# Editing a nanobody against a nucleotidyltransferase domain protein

The starting design was a nanobody (VHH) that laid its CDR3 loop across a mostly helical patch of its target, a polymerase beta nucleotidyltransferase domain-containing protein. All structures and outcomes here were predicted rather than measured, and real binding may differ.

Target sequence: MSLPIRKIIKLEYFYFIMVQLIEDKQISKIIEKAKKDEEVLAVALFGSYLTKKDYNDIDVCLFLDKKYSNLKLSNKKIDYAKEVNENIDVQIFQQLPMYIRMRILKEGKIIFVKDMPSLYDLAFLTIKEYNLYEKYYENYLSKMKNG

Starting nanobody: QVQLQESGGGLVQAGGSLRLSCAASERTFSTYTVGWFRQGPGKEREFAAAIAWEEGSAYYADSVKGRFTISRDNDKNTVYLQMNSLKPDDTAVYYCAARLDGNAWLYPFDIVYDYWGQGTQVTVSS

The predicted pose of the binder on its target:
């Protein structure tokens, strides 16, 4: 017996992640705070926690719903960081370097999202910006090689 | 490193059918999300179809939905793209692409795929 594909994928992904992380009260605190925070669009896990057996820190990324000042983003990061232990590293997607943002989009695990269309829009804009950045960097390398 | 090889392209009349194959060198190909992308003459490369590593998880661009079917044979480490009711606008080089599953929800974006085949030409004559 199988559920609809869309329901199975969402349920299995969310359930699997939540079962592995529910025993970690710290991640649950972040998710519950994010549910009540109008400015947070989504939460993802990333980094060595997802890929290595002997990790020391858990990297958590907050996706905000729009652009904010760097001061506001830093305050948001601090506000979430006080809910958790020092082994949880909280980051704001919009504050991260472009290559890290792309890595999170490619390899991160979304564990909470309020509005998937909005997350798609943010991802699209980030990928577009990354493509422009990549062209600029390749042009720089070409000038260095040519002299 | 995963190596991908497309096959099955060729010349076909409008309304006809072709089946493209994407064979992989890795035995664990079944754990990859595989996408098909195409690039028509003078056009940018665009998404056509993708299949996630979970059974029954297939996705299609609106332009091919109902005409193309993507499937996977895990025993042969091969993904197929069955293309029916072909139109001249389907003329393109078709590329197979793969990534280890992670953020499968980004399957339409070519930049998230790590491995690419060389492409196979499909030409649909009127």
């Amino acid at each position: 017996m199988s559920l609809p594909i869309r329901k199975i994928i969402k349920l299995e992904y969310f359930y699997f992640i939540m079962v592995q992380l529910i025993e970690d009260k710290q991640i649950s605190k972040i998710i519950e705070k994010a549910k009540k925070d109008e400015e947070v669009l989504a939460v993802a896990l990333f980094g060595s926690y997802l890929t290595k057996k002997d990790y020391n820190d858990i990297d958590v990324c907050l996706f905000l719903d729009k652009k904010y000042s760097n001061l506001k983003l830093s305050n948001k990061k601090i506000d979430y960081a006080k809910e958790v232990n020092e082994n949880i590293d909280v980051q704001i997607f919009q504050q991260l370097p472009m290559y890290i943002r792309m890595r999170i989009l490619k390899e991160g695990k979304i564990i909470f999202v309020k509005d998937m269309p909005s997350l798609y829009d943010l991802a699209f804009l980030t990928i577009k910006e990354y493509n422009l950045y990549e062209k600029y960097y390749e042009n720089y390398l070409s000038k260095m090689k040519n002299g | 490193q995963v190596q991908l090889q497309e096959s099955g392209g060729g010349l076909v009349q409008a309304g006809g059918s072709l089946r493209l194959s994407c064979a992989a060198s890795e035995r664990t190909f079944s754990t990859y999300t595989v996408g098909w992308f195409r690039q028509g003459p003078g056009k940018e490369r665009e998404f056509a179809a993708a299949i996630a590593w979970e059974e029954g998880s297939a996705y299609y661009a609106d332009s091919v939905k109902g005409r193309f079917t993507i499937s996977r044979d895990n025993d042969k480490n091969t993904v197929y793209l069955q293309m029916n009711s072909l139109k001249p606008d389907d003329t393109a080089v078709y590329y197979c692409a793969a990534r280890l599953d992670g953020n499968a929800w980004l399957y339409p974006f070519d930049i998230v795929y790590d491995y690419w085949g060389q492409g196979t030409q499909v030409t649909v004559s009127s």

Residues are numbered sequentially along each chain, without an antibody numbering scheme.

The binder's W105 rested on target I110, M116, L119 and Y120, with its backbone hydrogen bonded to Y120. Binder L106 lay against target L105 and Y120, binder F109 against target F124 and I127, and binder I111 against target M102, I127 and Y130. Among the polar residues, binder R99 hydrogen bonded to the target backbone at K106, and binder N103 did so at target L105 and G108. Binder D114 formed a salt bridge with target K106.

Each round edited the best nanobody so far, called the reference, and was judged against it.

1. The edits were W to I at position 105, L to F at position 106 and P to I at position 108. The result was expected to be a stronger binder and became the reference. In a shifted pose, binder I105 kept target I110, M116 and the hydrogen bond to Y120, while binder F106 spread over target L105, I110, L119, Y120 and A123. Binder I108 settled on target Y120, which the proline had only grazed, and binder F109 gained target A123. Moving the aromatic bulk along by one position may have filled this hydrophobic surface better, though no edit was tested alone.

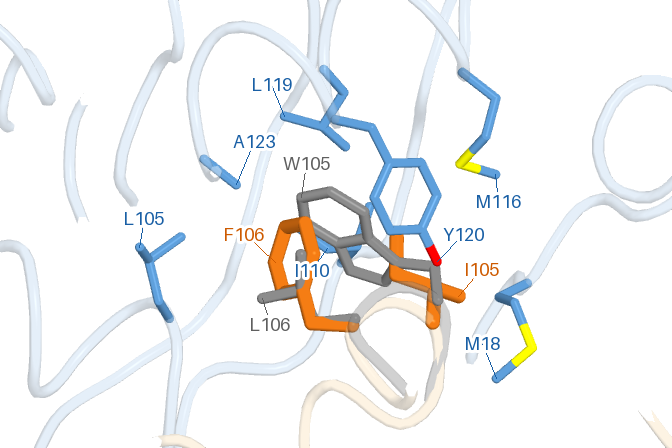
W to I at position 105 and L to F at position 106 near target I110, M116 and Y120, with the old binder overlaid on the new pose, old side chains gray, new ones orange and target residues blue. In every panel, a dashed line is a polar contact in that particular model; the text goes by what most predictions agree on, which may be fewer bonds.

2. A single edit, V to L at position 112, gave what was expected to be a stronger binder, and it was carried forward. Valine had touched target K106, whereas leucine, with a shift in pose, also reached target L105. The extra carbon probably let the side chain cover more nonpolar surface.

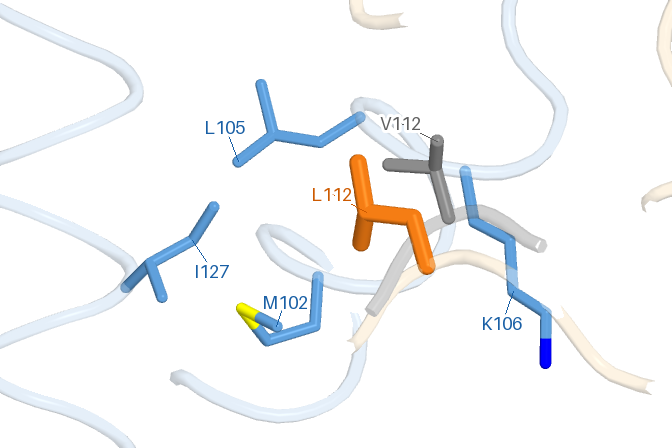
V to L at position 112, with target M102, L105, K106 and I127.

3. This round combined D to R at position 101, I to Q at position 108 and F to Y at position 109. A far weaker binder was expected, and the reference stood. The variant could not be placed reliably, so only the old contacts offer clues. Binder I108 and F109 had together covered target Y120, A123, F124 and I127, a greasy patch that may have resisted added polar groups. Binder D101 had only brushed target K106.

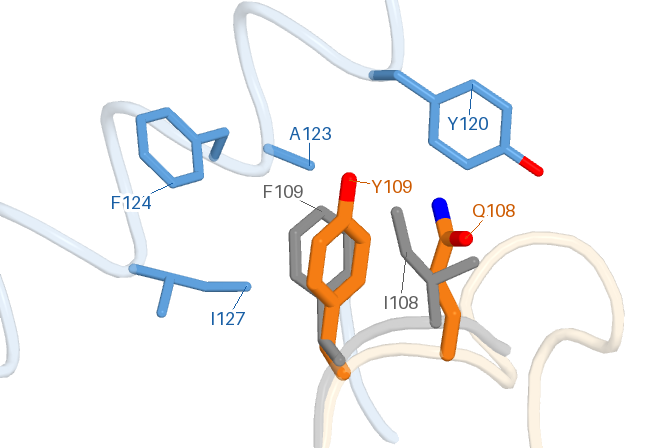
F to Y at position 109 and I to Q at position 108, with target Y120, A123, F124 and I127.

4. With R to Y at position 99, L to V at position 100, F to I at position 106 and L to S at position 112, the design was expected to be a much weaker binder and was dropped. No dependable pose emerged. The edits removed the arginine that bonded to the backbone of target L105 and K106, the leucine resting on those residues, and the ring lying on target L119, Y120 and A123. Any of these losses could have contributed.

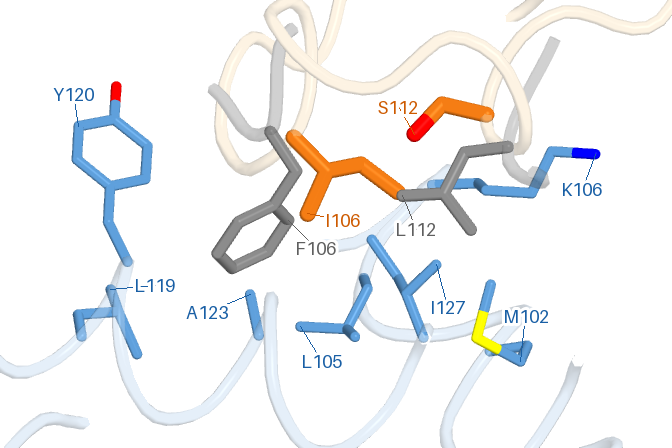
F to I at position 106 and L to S at position 112, near target L105, K106, L119 and Y120.

5. Next came I to L at position 105, I to P at position 108 and I to G at position 111. This variant was expected to be a weaker binder and was not kept. The pose moved and binder L112 gained target I127, while positions 105 and 108 held their partners. Binder I111 had leaned on target I127 and Y130, but glycine only skimmed target M102, K106 and I127. That missing side chain is a plausible cost, though it was not isolated.

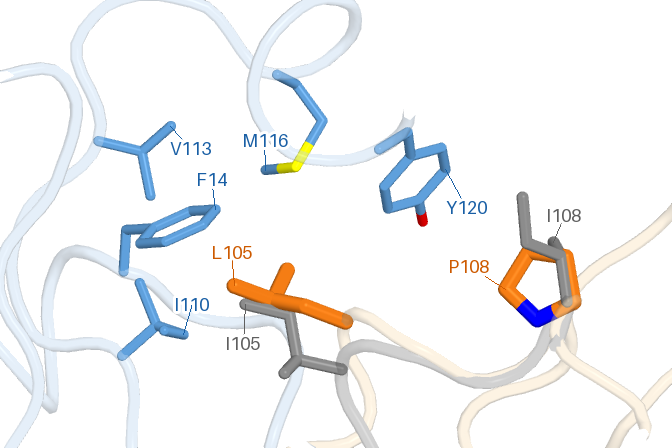
I to L at position 105 and I to P at position 108 near target I110, M116 and Y120, with the old binder overlaid on the new pose.

6. The edits N to W at position 103, F to I at position 106 and F to W at position 109 were expected to make a far weaker binder, leaving the reference unchanged. Binder N103 had touched target K109, and the two phenylalanines had shared target Y120 and A123. Shrinking one and enlarging the other may have spoiled their joint fit, but there was no trustworthy pose to check.

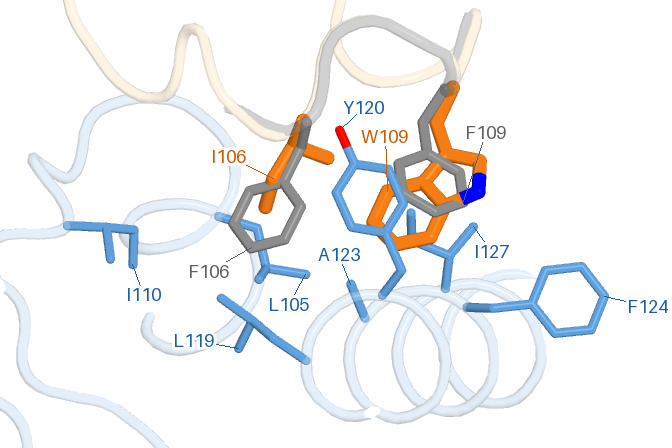
F to W at position 109 and F to I at position 106 near target Y120, A123 and F124, with the variant overlaid on the reference pose.

7. This round tried I to W at position 108, F to L at position 109 and I to T at position 111. The expectation was a much weaker binder, so the edits were discarded. The original side chains had tracked the target from Y120 through F124 and I127 to Y130. The replacements changed size and shape all along that strip, which may be why the variant found no convincing position.

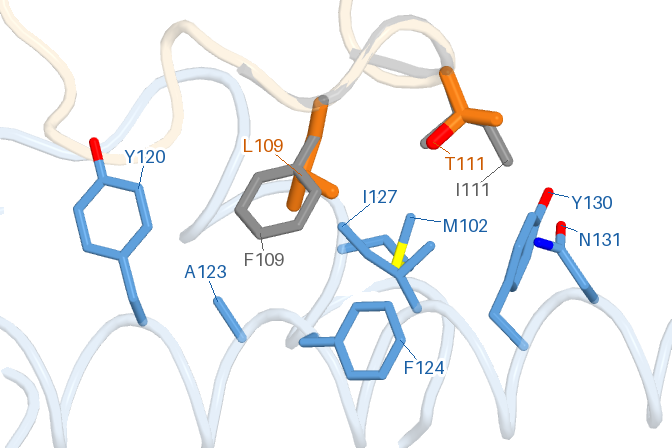
F to L at position 109 and I to T at position 111 near target F124, I127 and Y130, with the variant overlaid on the reference pose.

8. Four edits went in together: R to F at position 99, Y to W at position 107, F to I at position 109 and D to E at position 114. The design was expected to be a far weaker binder and was set aside. Its placement was uncertain. Phenylalanine could not supply binder R99's hydrogen bonds to the target backbone, and isoleucine lacked the flat ring that had met target F124. The longer glutamate might also have disturbed the salt bridge to target K106.

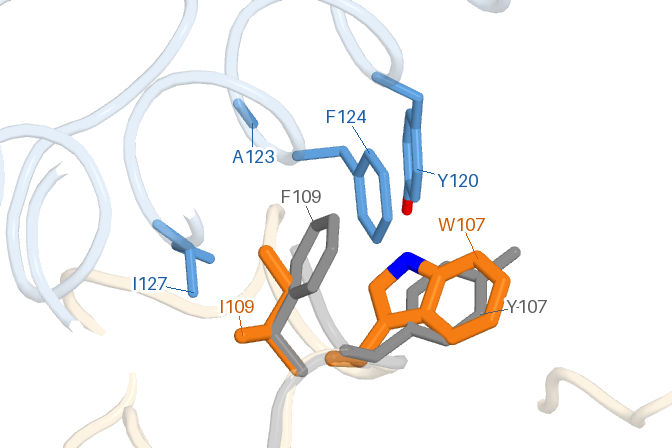
F to I at position 109 and Y to W at position 107 near target Y120, A123, F124 and I127, with the variant overlaid on the reference pose.

9. On its own, L to Y at position 112 was expected to give a far weaker binder, and leucine stayed. Tyrosine lost target L105 and made only glancing contact with target K106. The pose shifted, and binder I111 came away from target Y130. Since leucine had also beaten valine, this site seems to suit an aliphatic side chain with some reach but less bulk than a phenol ring.

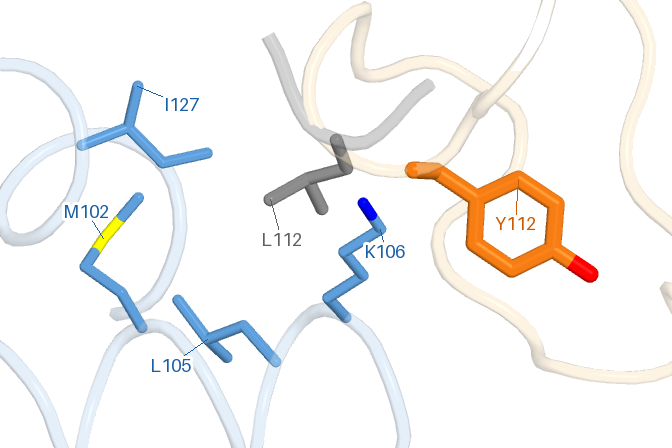
L to Y at position 112, with target M102, L105, K106 and I127.

10. Combining R to Y at position 99, F to Y at position 109 and I to E at position 111 produced what was expected to be a much weaker binder. The reference remained. With no reliable pose, the cause was unclear: the variant gave up arginine's bonds to the target backbone and added polar groups where hydrophobic side chains had met target F124, I127 and Y130.

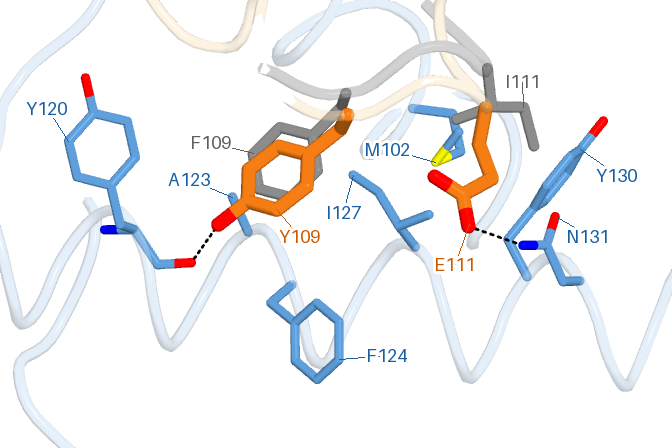
F to Y at position 109 and I to E at position 111, near target Y120, F124, I127 and Y130.

11. Here F to Y at position 109 was made alone. It was expected to yield a far weaker binder and was rejected. One added hydroxyl left the nanobody without a credible pose. Phenylalanine had nestled among target Y120, A123, F124 and I127, probably with no room or hydrogen bond partner for that group. This edit could by itself account for rounds 3 and 10. A snug site would also fit the results with tryptophan, leucine and isoleucine, although those came with other edits.

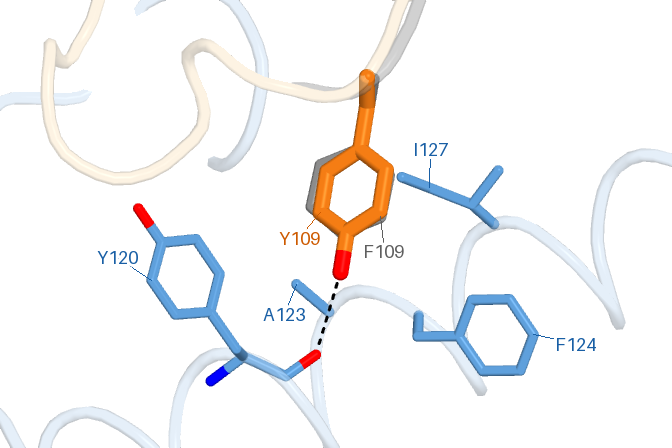
F to Y at position 109, with target Y120, A123, F124 and I127.

12. The lone edit F to Y at position 106 was expected to make a weaker binder, so phenylalanine was retained. In a shifted pose, tyrosine still lay on target L105, L119 and A123 but lost target Y120. The hydroxyl may have nudged the ring out of place in its nonpolar surroundings, at a smaller cost than at binder position 109.

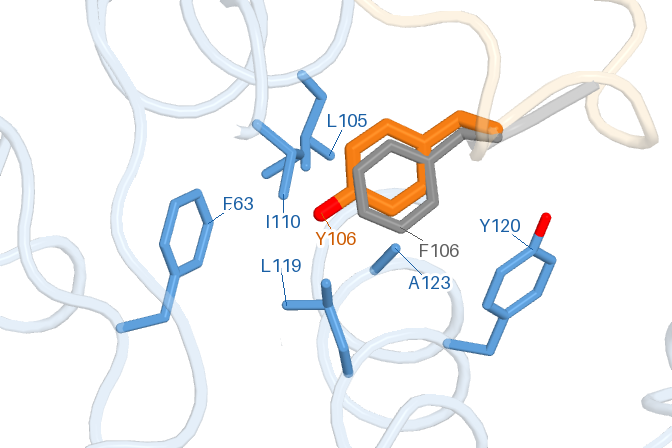
F to Y at position 106 near target L105, L119, Y120 and A123, with the old binder overlaid on the new pose.

13. After A to T at position 52, L to R at position 100 and D to E at position 101, the design was expected to be a stronger binder and became the reference. Binder positions 52, in CDR2, and 100 had no consistent target contact before or after. The pose shifted, and binder E101 brushed target E107 and G108 as well as K106. These faint contacts do not explain the gain.

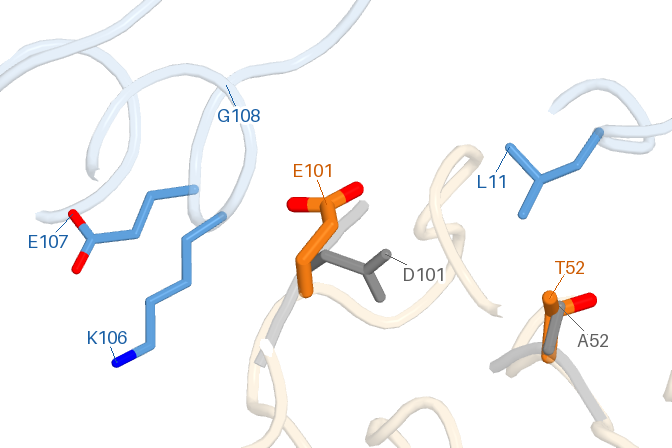
D to E at position 101 and A to T at position 52, with target K106, E107 and G108 and the old binder overlaid on the new pose.

14. The edits were T to N at position 33, W to A at position 53 and I to E at position 111. A weaker binder was expected, and none was kept. The first two sites, in CDR1 and CDR2, had no lasting hold on the target. Binder E111 kept target I127 but lost M102 and Y130. As the pose moved, binder N103 gained a hydrogen bond to the backbone of target I110, and binder L112 reached target I127. The lost packing may have outweighed these gains, or the other edits may have acted indirectly.

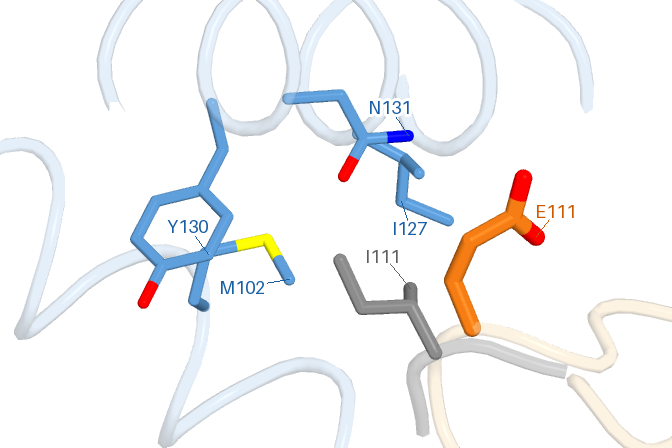
I to E at position 111, with target M102, I127, Y130 and N131.

15. This round brought T to N at position 31, E to D at position 54, R to G at position 99 and I to E at position 111. The result was expected to be a stronger binder and took over as the reference. Binder positions 31 and 54 made no stable contact, E111 again kept only target I127, and G99 gave up arginine's hydrogen bonds. In the shifted pose, however, binder R100 met target E107, binder E101 met target K109, and binder G102 formed a backbone-to-backbone hydrogen bond with target K106. Glycine may have freed the loop to settle there and offset the lost packing, but its role was not isolated.

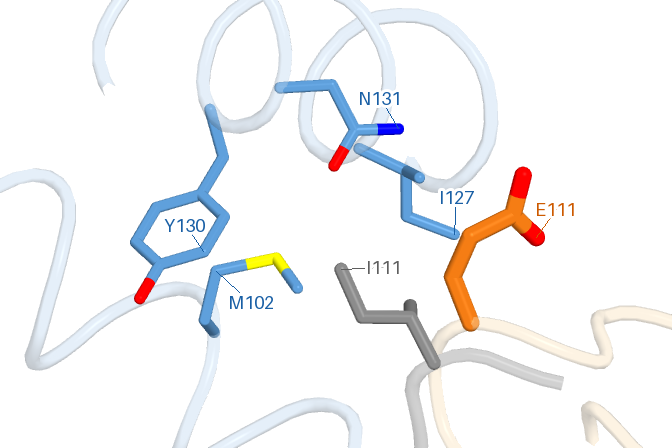
I to E at position 111, shown beside target M102, I127, Y130 and N131.

The design from round 15 was the best overall, carrying the edits of rounds 1, 2, 13 and 15. It was expected to be a far stronger binder than the start, and its interface was predicted with confidence.

Final nanobody: QVQLQESGGGLVQAGGSLRLSCAASERTFSNYTVGWFRQGPGKEREFAAAITWDEGSAYYADSVKGRFTISRDNDKNTVYLQMNSLKPDDTAVYYCAAGREGNAIFYIFDELYDYWGQGTQVTVSS

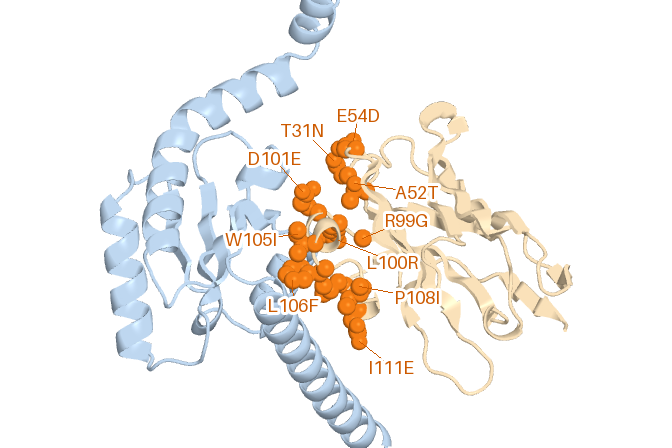
The whole final complex, with the target pale blue, the binder pale orange and side chains that differ from the start as orange spheres.

On this target, the predictions favored a CDR3 with a closely fitted hydrophobic face. The clearest preferences were phenylalanine at binder position 109, against target Y120, A123, F124 and I127; phenylalanine at 106, against target L105, L119 and Y120; and leucine at 112, against target L105 and K106. Isoleucines at binder positions 105 and 108 completed that face, though they were only tested in combination. Along the polar edge, the best model paired binder D114 with target K106 and binder R100 with target E107 in salt bridges. Binder R99 and I111 could be replaced in one combination, where the loop gained contacts elsewhere. The predictions argued against tyrosine at binder positions 106, 109 and 112, and every variant that replaced binder F109 was expected to be a far weaker binder.